# Substitutions in an antibody Fv modelled against TrmB

The target was the sugar-specific transcriptional regulator TrmB from Halobacteria.

Target sequence: MDEETRAVLEEMPPSAKLVYKTLEYEGPLTQGELATESLLPSRTVRYALTTLTEEGVIEERLHIQDARKRLYSLSSEEHATADSDIAVDEPS

Starting Fv, with each chain numbered sequentially: VH: EVKLEESGGGLVQPGRSMKLSCVASGFNFEDRNMNWVRQSPEKGLEWIAQIRVGLGEDETYYSDSVKGRFTISRDDSKSSVYLQMKNLRSEDMGIYYCTWLGYKKSNWGQGTSVTVSS VL: DVVMTQTPLSLPVSLGDQASISCRSSQSLLRSSGLNNLHWYLQKPGQSPKLLIHRASYRASGVPDRFSGSGSGTDFTLKISRVEAEDLGVYFCSQKSHYRYTFGGGTKLELK

Predicted complex (target, then binder):
């Protein structure tokens, strides 16, 4: 986690921090999976995802098995750890 | 590919109404706070309105220059955001952009031109 | 209301020059976290604006390192170390406060 991301998260509501941490521990999840794993109401998760996406600390991509769903994950650091080839993509 | 496509602009007389539309694709539209921003030679870029995802209902915000005259709305089933403009004035003339204004990235449409002429 | 003031309005340059654009806000944009809610956009002719710098000093993805942003509080600067032809256009600073956005009046970077 870089310094900009840390500073952004420090100013966020507890629910957004929880959604971020859930993605950090569980990896890519759909909104429904996030609601289950975070124990937050679905609407609270949606609100948190909206905020986190706007801040650029998470990213979304199409769910391979269900195009109506999105997978959410943490944005990669510019200096990725063991795999610097992982690119941040948006659907095209 | 993220795409925002505005429509509904054109020539309108002062005092009349016009509705702009914007269709979005390439991202999860229903989780995005959407904006309208207009551009004119006299005023440059001017933020007009925002519709935000709320905990209960969507929340709307307006610049003072359009509050009470313009209404932003959305239809998530159509991945669309709208701007209803009433009682148009010459100072409303310009190019209207549908936008998502993230902190690390922004998406803007190509714009739709609104000409207000007596 | 937060007022954003840019100078100069027009900046004629030769290719390879250093360019410097100023943005001043009527209120501090510095947050308690130490981040400044000040952003820079470039609008090339015939195009919509594109984000260059977020939070005063962070380059957006794909922005060359010849662009740098600096400043804090109320005074901000965008610098281009060596102007290239693709850098020509109008530069806008912007801020966000309580869901409202305000843009500077713009600085046109153009060839002498």
């Amino acid at each position: 986690m870089d310094e900009e991301t840390r500073a952004v998260l420090e100013e966020m509501p507890p629910s957004a921090k929880l959604v971020y941490k859930t993605l950090e521990y569980e990896g890519p999840l759909t909104q429904g999976e996030l609601a289950t794993e975070s124990l937050l109401p679905s609407r609270t998760v949606r609100y948190a995802l909206t905020t986190l996406t706007e801040e650029g600390v998470i990213e979304e991509r199409l769910h391979i098995q269900d195009a109506r769903k999105r997978l959410y994950s943490l944005s990669s650091e510019e200096h990725a750890t063991a795999d610097s080839d992982i690119a941040v993509d948006e659907p095209s | 590919e993220v795409k925002l496509e505005e429509s509904g602009g054109g020539l309108v007389q002062p005092g009349r109404s016009m509705k702009l539309s914007c269709v979005a694709s390439g991202f999860n539209f229903e989780d995005r706070n959407m904006n309208w921003v207009r551009q004119s030679p006299e005023k440059g870029l001017e933020w007009i309105a925002q519709i935000r995802v709320g905990l209960g209902e969507d929340e709307t915000y307006y610049s003072d220059s359009v509050k009470g005259r313009f209404t932003i709305s959305r239809d998530d089933s159509k991945s669309s955001v709208y701007l209803q403009m009433k009682n148009l004035r010459s100072e409303d003339m310009g190019i209207y952009y549908c936008t998502w204004l993230g902190y690390k990235k922004s998406n803007w449409g190509q714009g739709t031109s609104v000409t207000v002429s007596s | 209301d937060v007022v954003m003031t840019q100078t100069p309005l027009s900046l004629p340059v030769s290719l390879g020059d250093q360019a410097s654009i100023s943005c001043r806000s009527s209120q501090s944009l510095l947050r308690s976290s130490g981040l400044n809610n000040l952003h820079w956009y470039l609008q090339k002719p015939g195009q919509s604006p594109k984000l260059l710098i977020h939070r005063a000093s962070y380059r957006a993805s794909g922005v060359p390192d010849r662009f740098s942003g600096s400043g804090s509080g109320t005074d901000f600067t965008l610098k281009i170390s060596r102007v290239e032809a693709e850098d020509l256009g109008v530069y806008f600073c912007s801020q966000k406060s309580h869901y409202r956005y305000t843009f500077g009046g713009g600085t046109k970077l153009e060839l002498k």

All structures and outcomes here were computed, and none reflects a measured affinity.

## The VL loops, CDR-H1 and CDR-H2

The first trial introduced VL S33A, and the predicted complex was about as tight as with the starting design, which remained the current lead. Ser33, in CDR-L1, had packed against target Glu11 and hydrogen-bonded to it. Alanine touched target Ala7 and Glu11 and bonded to Glu11 through its backbone, while VL Leu35 gained contact with target Glu4. The serine hydroxyl thus appeared dispensable.

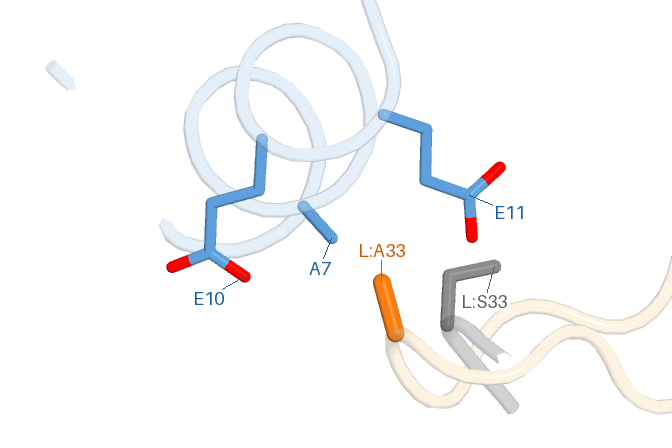
VL S33A beside target Ala7, Glu10 and Glu11, with the old side chain in gray, the new one in orange and target residues in blue. The close-ups each come from a single predicted structure, whose polar contacts are dashed; the description keeps to bonds found in a majority of the models.

For VH N28Y combined with VL S33W, the model expected binding to fall, and the pair was dropped. In CDR-H1, Tyr28 kept the backbone hydrogen bond to target Glu60 and the contact with Arg70, but lost asparagine's bond to Tyr72. VL Trp33 lay against target Ala7 and Glu10, leaving Glu11 to the neighbouring VL Ser32. Either lost hydrogen bond, or the added bulk, could have been responsible.

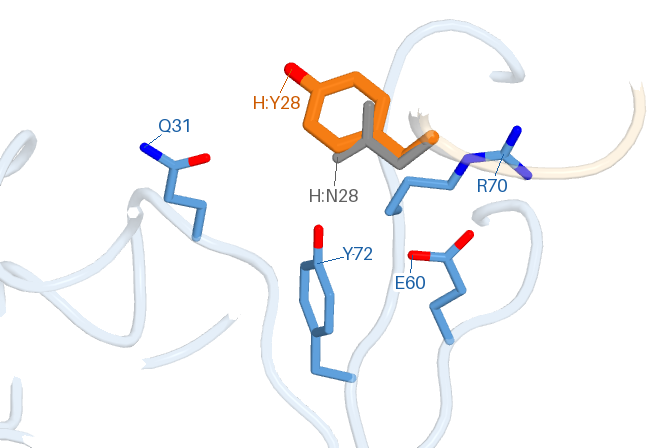
VH N28Y with target Gln31, Glu60, Arg70 and Tyr72.

The binder with VL R55H was predicted to be a far weaker hit than the current lead and was discarded. Arg55, in CDR-L2, had formed salt bridges with target Glu4 and Glu55. With histidine, the model could not place the binder reliably, so the new contacts were unknown. A shorter, mostly neutral side chain probably could not hold these acidic residues as arginine had.

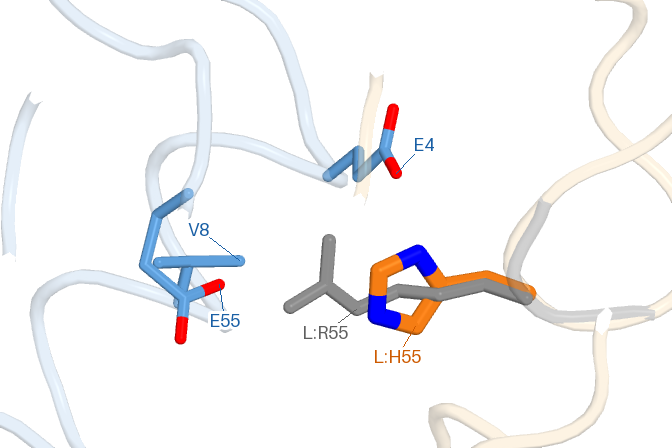
VL R55H, laid onto the earlier design's pose, with target Glu4, Val8 and Glu55.

With VH L55P and VL S33N together, the modelled complex strengthened, and this variant became the current lead. In CDR-H2, Pro55 retained leucine's packing on target Tyr47 but lost its backbone hydrogen bond to Arg43. That target arginine instead bonded to the VH Gly54 backbone and formed a salt bridge with VH Asp58. VL Asn33 preserved serine's contacts with target Glu11, and also packed on Ala7 and hydrogen-bonded to its backbone.

Elsewhere, VH Arg74 came near the like-charged target Arg46, VL Arg31 lost its packing on target Glu11, and VL Leu35 lost contact with target Val8. The new polar contacts may have outweighed these costs, but neither substitution could be credited alone.

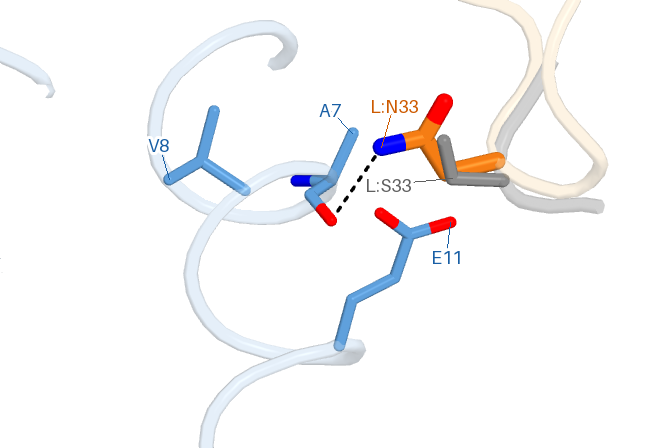
VL S33N with target Ala7, Val8 and Glu11.

## CDR-H3, CDR-H1 and CDR-L1

The complex bearing VH Y103T was predicted to be tighter than with the current lead, and the substitution was carried forward. Tyr103, in CDR-H3, had rested on target Glu54 and Glu55, with a backbone-to-backbone hydrogen bond to Glu54. Threonine gave up the packing on Glu54, kept the other contacts and added a hydrogen bond to Glu55. A short hydroxyl-bearing side chain seemed to suit this acidic helix better than an aromatic ring.

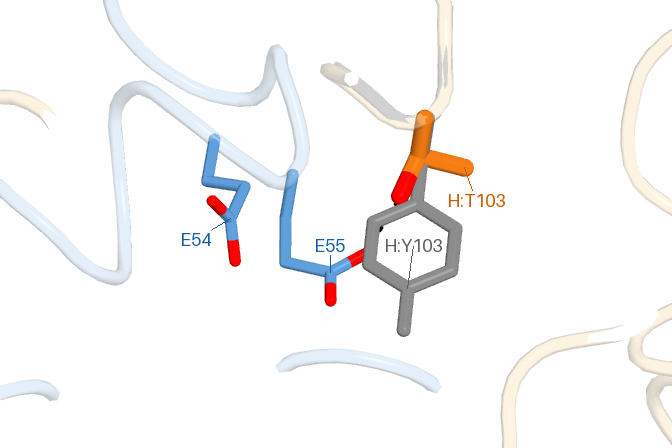
VH Y103T with target Glu54 and Glu55.

For VH D31N, the model expected binding to rise, and this substitution also joined the current lead. Asp31, in CDR-H1, no longer had the salt bridge to target Arg46 seen in the starting design, and it sat near the like-charged target Glu60. Asparagine kept the hydrogen bond to target Tyr72 and the backbone bond to Thr50, and added a bond to target Gln31. The neutral amide probably helped by relieving repulsion while supplying a hydrogen-bond donor.

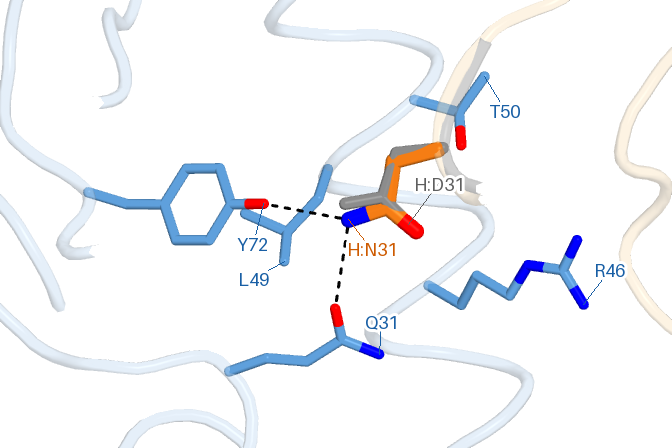
VH D31N with target Gln31, Arg46, Leu49, Thr50 and Tyr72.

The binder with VH K104I was a comparable hit in the predictions, so the current lead stood. Lys104, in CDR-H3, had by then lost its original salt bridge to target Glu4 and only packed on target Gly56. Isoleucine made the same contact, suggesting that the charge contributed little in this pose.

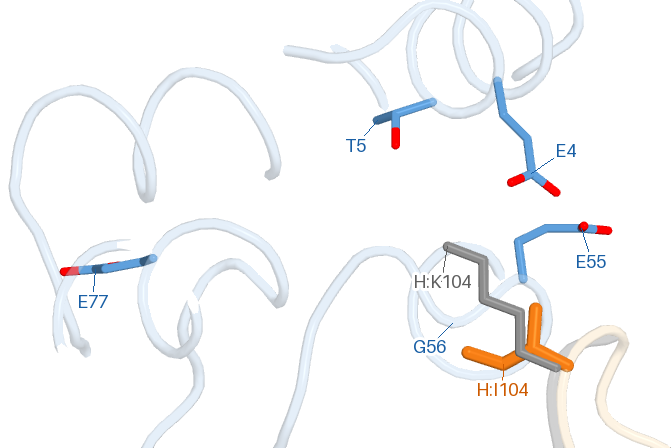
VH K104I with target Glu4, Thr5, Glu55, Gly56 and Glu77.

After VL N33F, the modelled complex stayed about as stable as before, and Asn33 was retained. Phenylalanine gave up the hydrogen bonds to target Ala7 and Glu11 but lay across Ala7, Glu10 and Glu11. Broader packing may have offset the lost bonds, and an aromatic ring was evidently tolerable here.

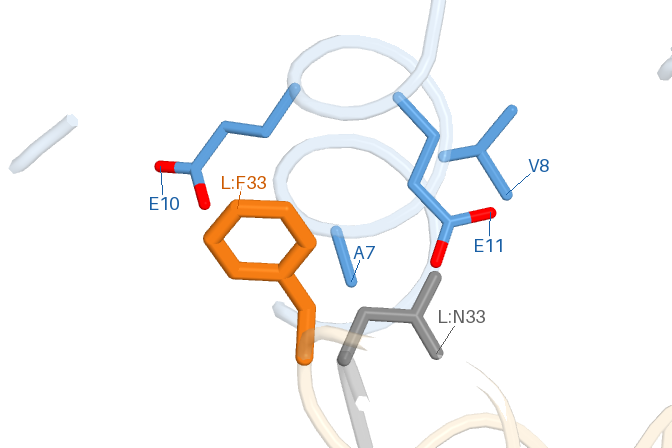
VL N33F with target Ala7, Val8, Glu10 and Glu11.

The complex bearing VH R32Q was predicted to be looser than with the current lead, and the substitution was dropped. Arg32, in CDR-H1, had formed a salt bridge with target Glu60, whereas glutamine only grazed Thr50, Thr53 and Glu60. VH Asn31 gained contacts with target Arg46, and the VH Gly56 backbone bonded to target Arg43, but these apparently did not make up for the missing charge pair.

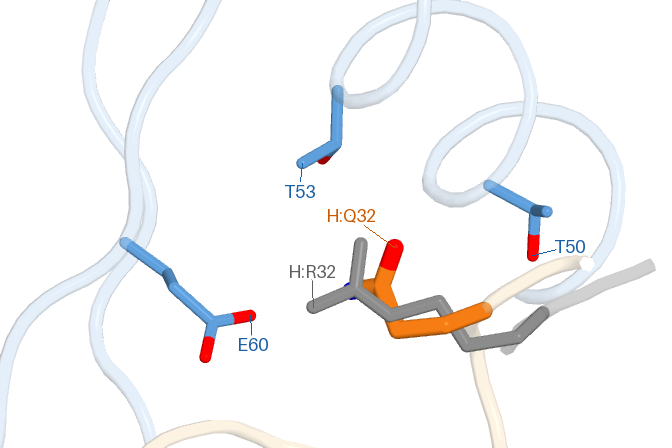
VH R32Q with target Thr50, Thr53 and Glu60.

For VH G102Y, the model expected binding to fall, so glycine was kept. Gly102, in CDR-H3, had made only slight contact with target Glu54. Tyrosine packed on target Thr53 and Glu54, while VH Trp100 lost its contacts with those same residues. VH Asn31 gained a hydrogen bond to target Arg46, and VH Val53 reached target Tyr47. The ring may have crowded the loop or restricted its backbone, although the contacts did not settle the cause.

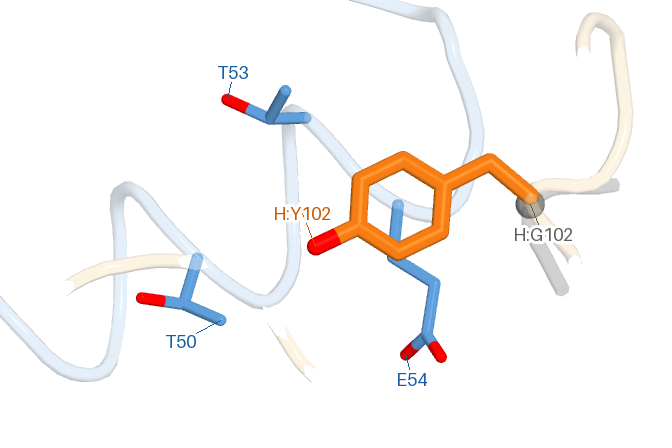
VH G102Y with target Thr50, Thr53 and Glu54.

The binder with VH R32K and VL Y99H was predicted to be a hit comparable to the current lead, and neither substitution was adopted. VH Lys32 preserved the salt bridge to target Glu60. At VL position 99, in CDR-L3, neither side chain touched the target consistently. Taken with the glutamine result, this suggested that VH position 32 needed a positive charge more than arginine specifically.

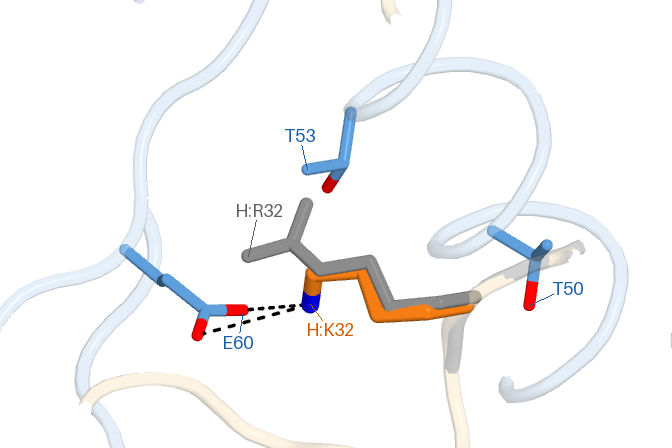
VH R32K with target Thr50, Thr53 and Glu60.

## The rim and centre of the interface

With VL S32A, the modelled complex was essentially as stable as before, and the current lead was unchanged. Ser32, in CDR-L1, had only brushed target Glu11, and alanine made no persistent contact. There was probably little to lose at this peripheral position.

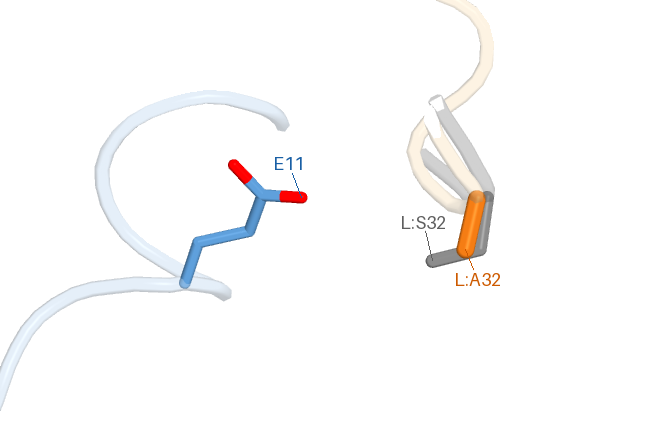
VL S32A beside target Glu11.

The complex bearing VH F27W was predicted to differ little from that of the current lead, so Phe27 stayed. Both rings at this CDR-H1 position made only glancing contact with target Glu60 and Arg70. The larger side chain added no appreciable packing.

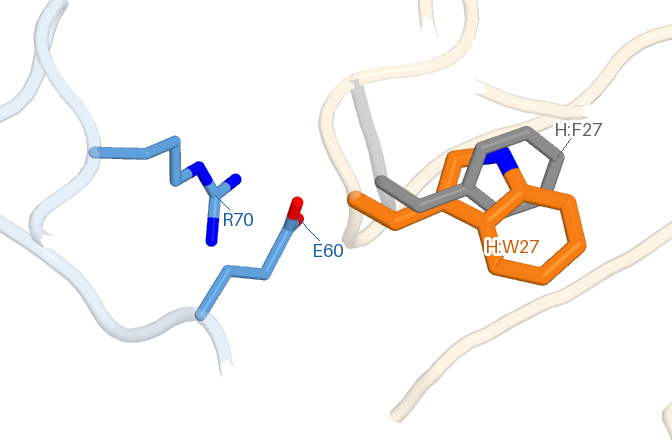
VH F27W with target Glu60 and Arg70.

For VH N28H, the model expected binding to hold, and asparagine was retained. Histidine reproduced its backbone bond to target Glu60, its packing on Arg70 and its hydrogen bond to Tyr72. The imidazole thus appeared to stand in for the amide. This was consistent with the Tyr72 bond mattering in the earlier N28Y pair, without proving it.

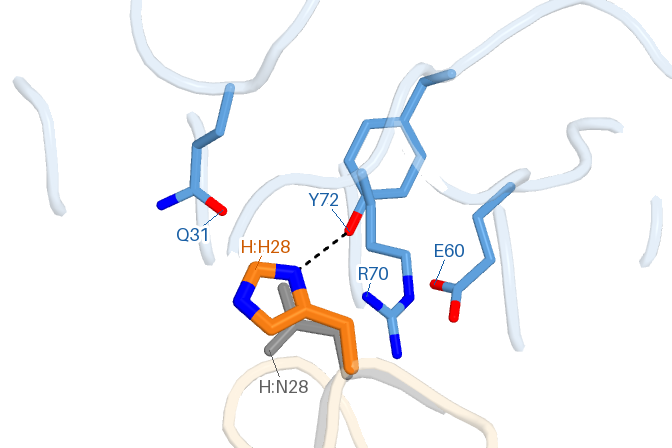
VH N28H with target Gln31, Glu60, Arg70 and Tyr72.

The binder with VH P55E ranked as a similar hit in the predictions and did not replace the current lead. Glutamate packed on target Tyr47, as proline and leucine had, and formed no salt bridge. This CDR-H2 contact seemed to accept quite different side chains, with no special need for proline's rigidity.

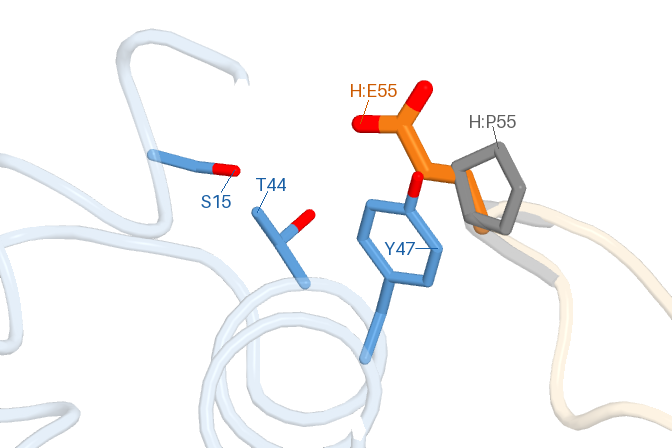
VH P55E with target Ser15, Thr44 and Tyr47.

With VH F27L and VL Y101L together, the modelled complex kept about the same strength, and neither was carried forward. VH Leu27, like phenylalanine, only skimmed target Glu60 and Arg70. In CDR-L3, VL Leu101 lost tyrosine's faint contact with target Glu54. Neither aromatic ring appeared to contribute much directly.

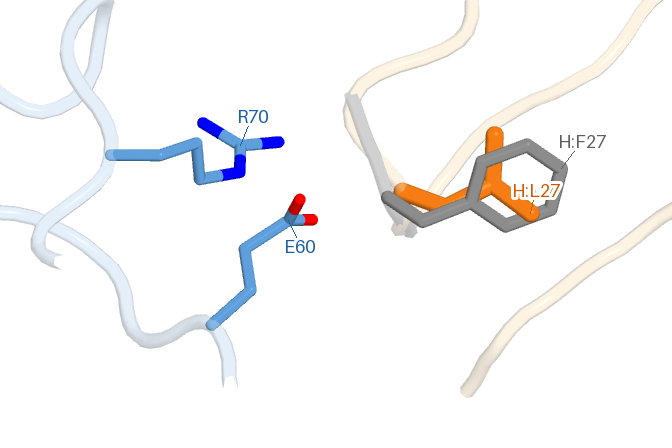
VH F27L with target Glu60 and Arg70.

The complex bearing VH W100H was predicted to be about as tight as with the current lead, and tryptophan was kept. Trp100, in CDR-H3, had packed on target Thr53 and Glu54, whereas histidine scarcely reached Glu54. VH Arg32 took up packing on target Thr53 and VH Val53 on target Tyr47, which may have compensated. Loss of the Trp100 contacts alone was therefore unlikely to explain the G102Y result.

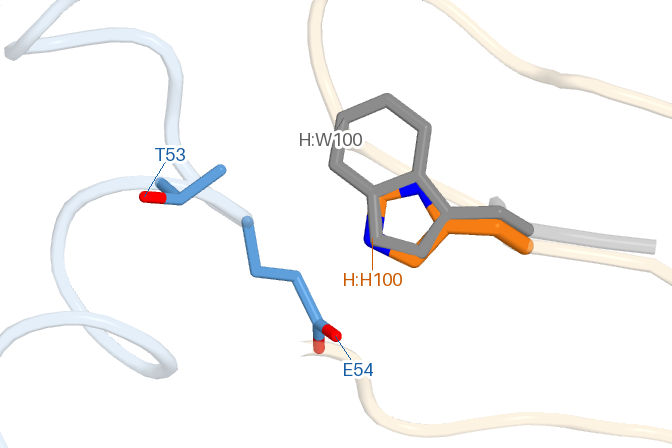
VH W100H with target Thr53 and Glu54.

## The interface as a whole

The best design carried VH D31N, L55P and Y103T with VL S33N. It had a confidently modelled interface and was predicted to bind far better than the starting Fv.

Final sequence: VH: EVKLEESGGGLVQPGRSMKLSCVASGFNFENRNMNWVRQSPEKGLEWIAQIRVGPGEDETYYSDSVKGRFTISRDDSKSSVYLQMKNLRSEDMGIYYCTWLGTKKSNWGQGTSVTVSS VL: DVVMTQTPLSLPVSLGDQASISCRSSQSLLRSNGLNNLHWYLQKPGQSPKLLIHRASYRASGVPDRFSGSGSGTDFTLKISRVEAEDLGVYFCSQKSHYRYTFGGGTKLELK

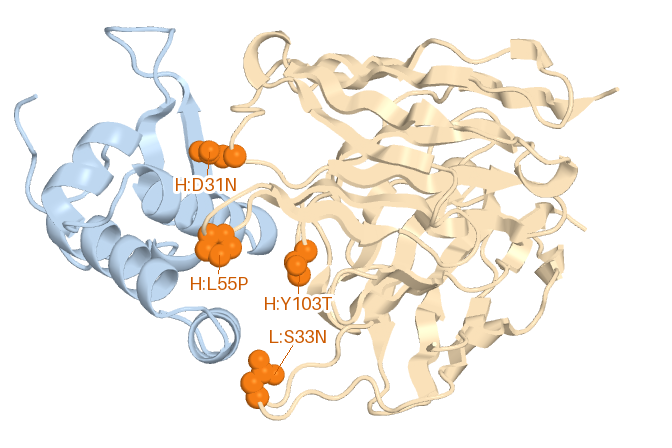
The final complex, with the target in pale blue, the binder in pale orange and the side chains that differ from the start as orange spheres.

The predictions favored positive side chains facing the target's glutamates, above all arginine at VL 55 for Glu4 and Glu55, and arginine or lysine at VH 32 for Glu60. VH Arg52 and VL Lys96 also paired with target Glu54, and VL Arg31 with target Glu11. The target's basic Arg43 and Arg46 were met by VH Asp58 and Asp76. These further pairings were modelled but never varied.

Among polar contacts, the predictions favored neutral asparagine at VH 31 for target Gln31 and Tyr72, threonine at VH 103 for target Glu55, and asparagine or histidine at VH 28 for target Tyr72. VH 27, 55, 100 and 104 and VL 32, 33, 99 and 101 tolerated substitution. The choices predicted to weaken binding were removing the positive charge at VL 55 or VH 32, leaving an acid at VH 31 beside target Glu60, replacing VH Gly102 with a bulky ring, and combining VH Tyr28 with VL Trp33.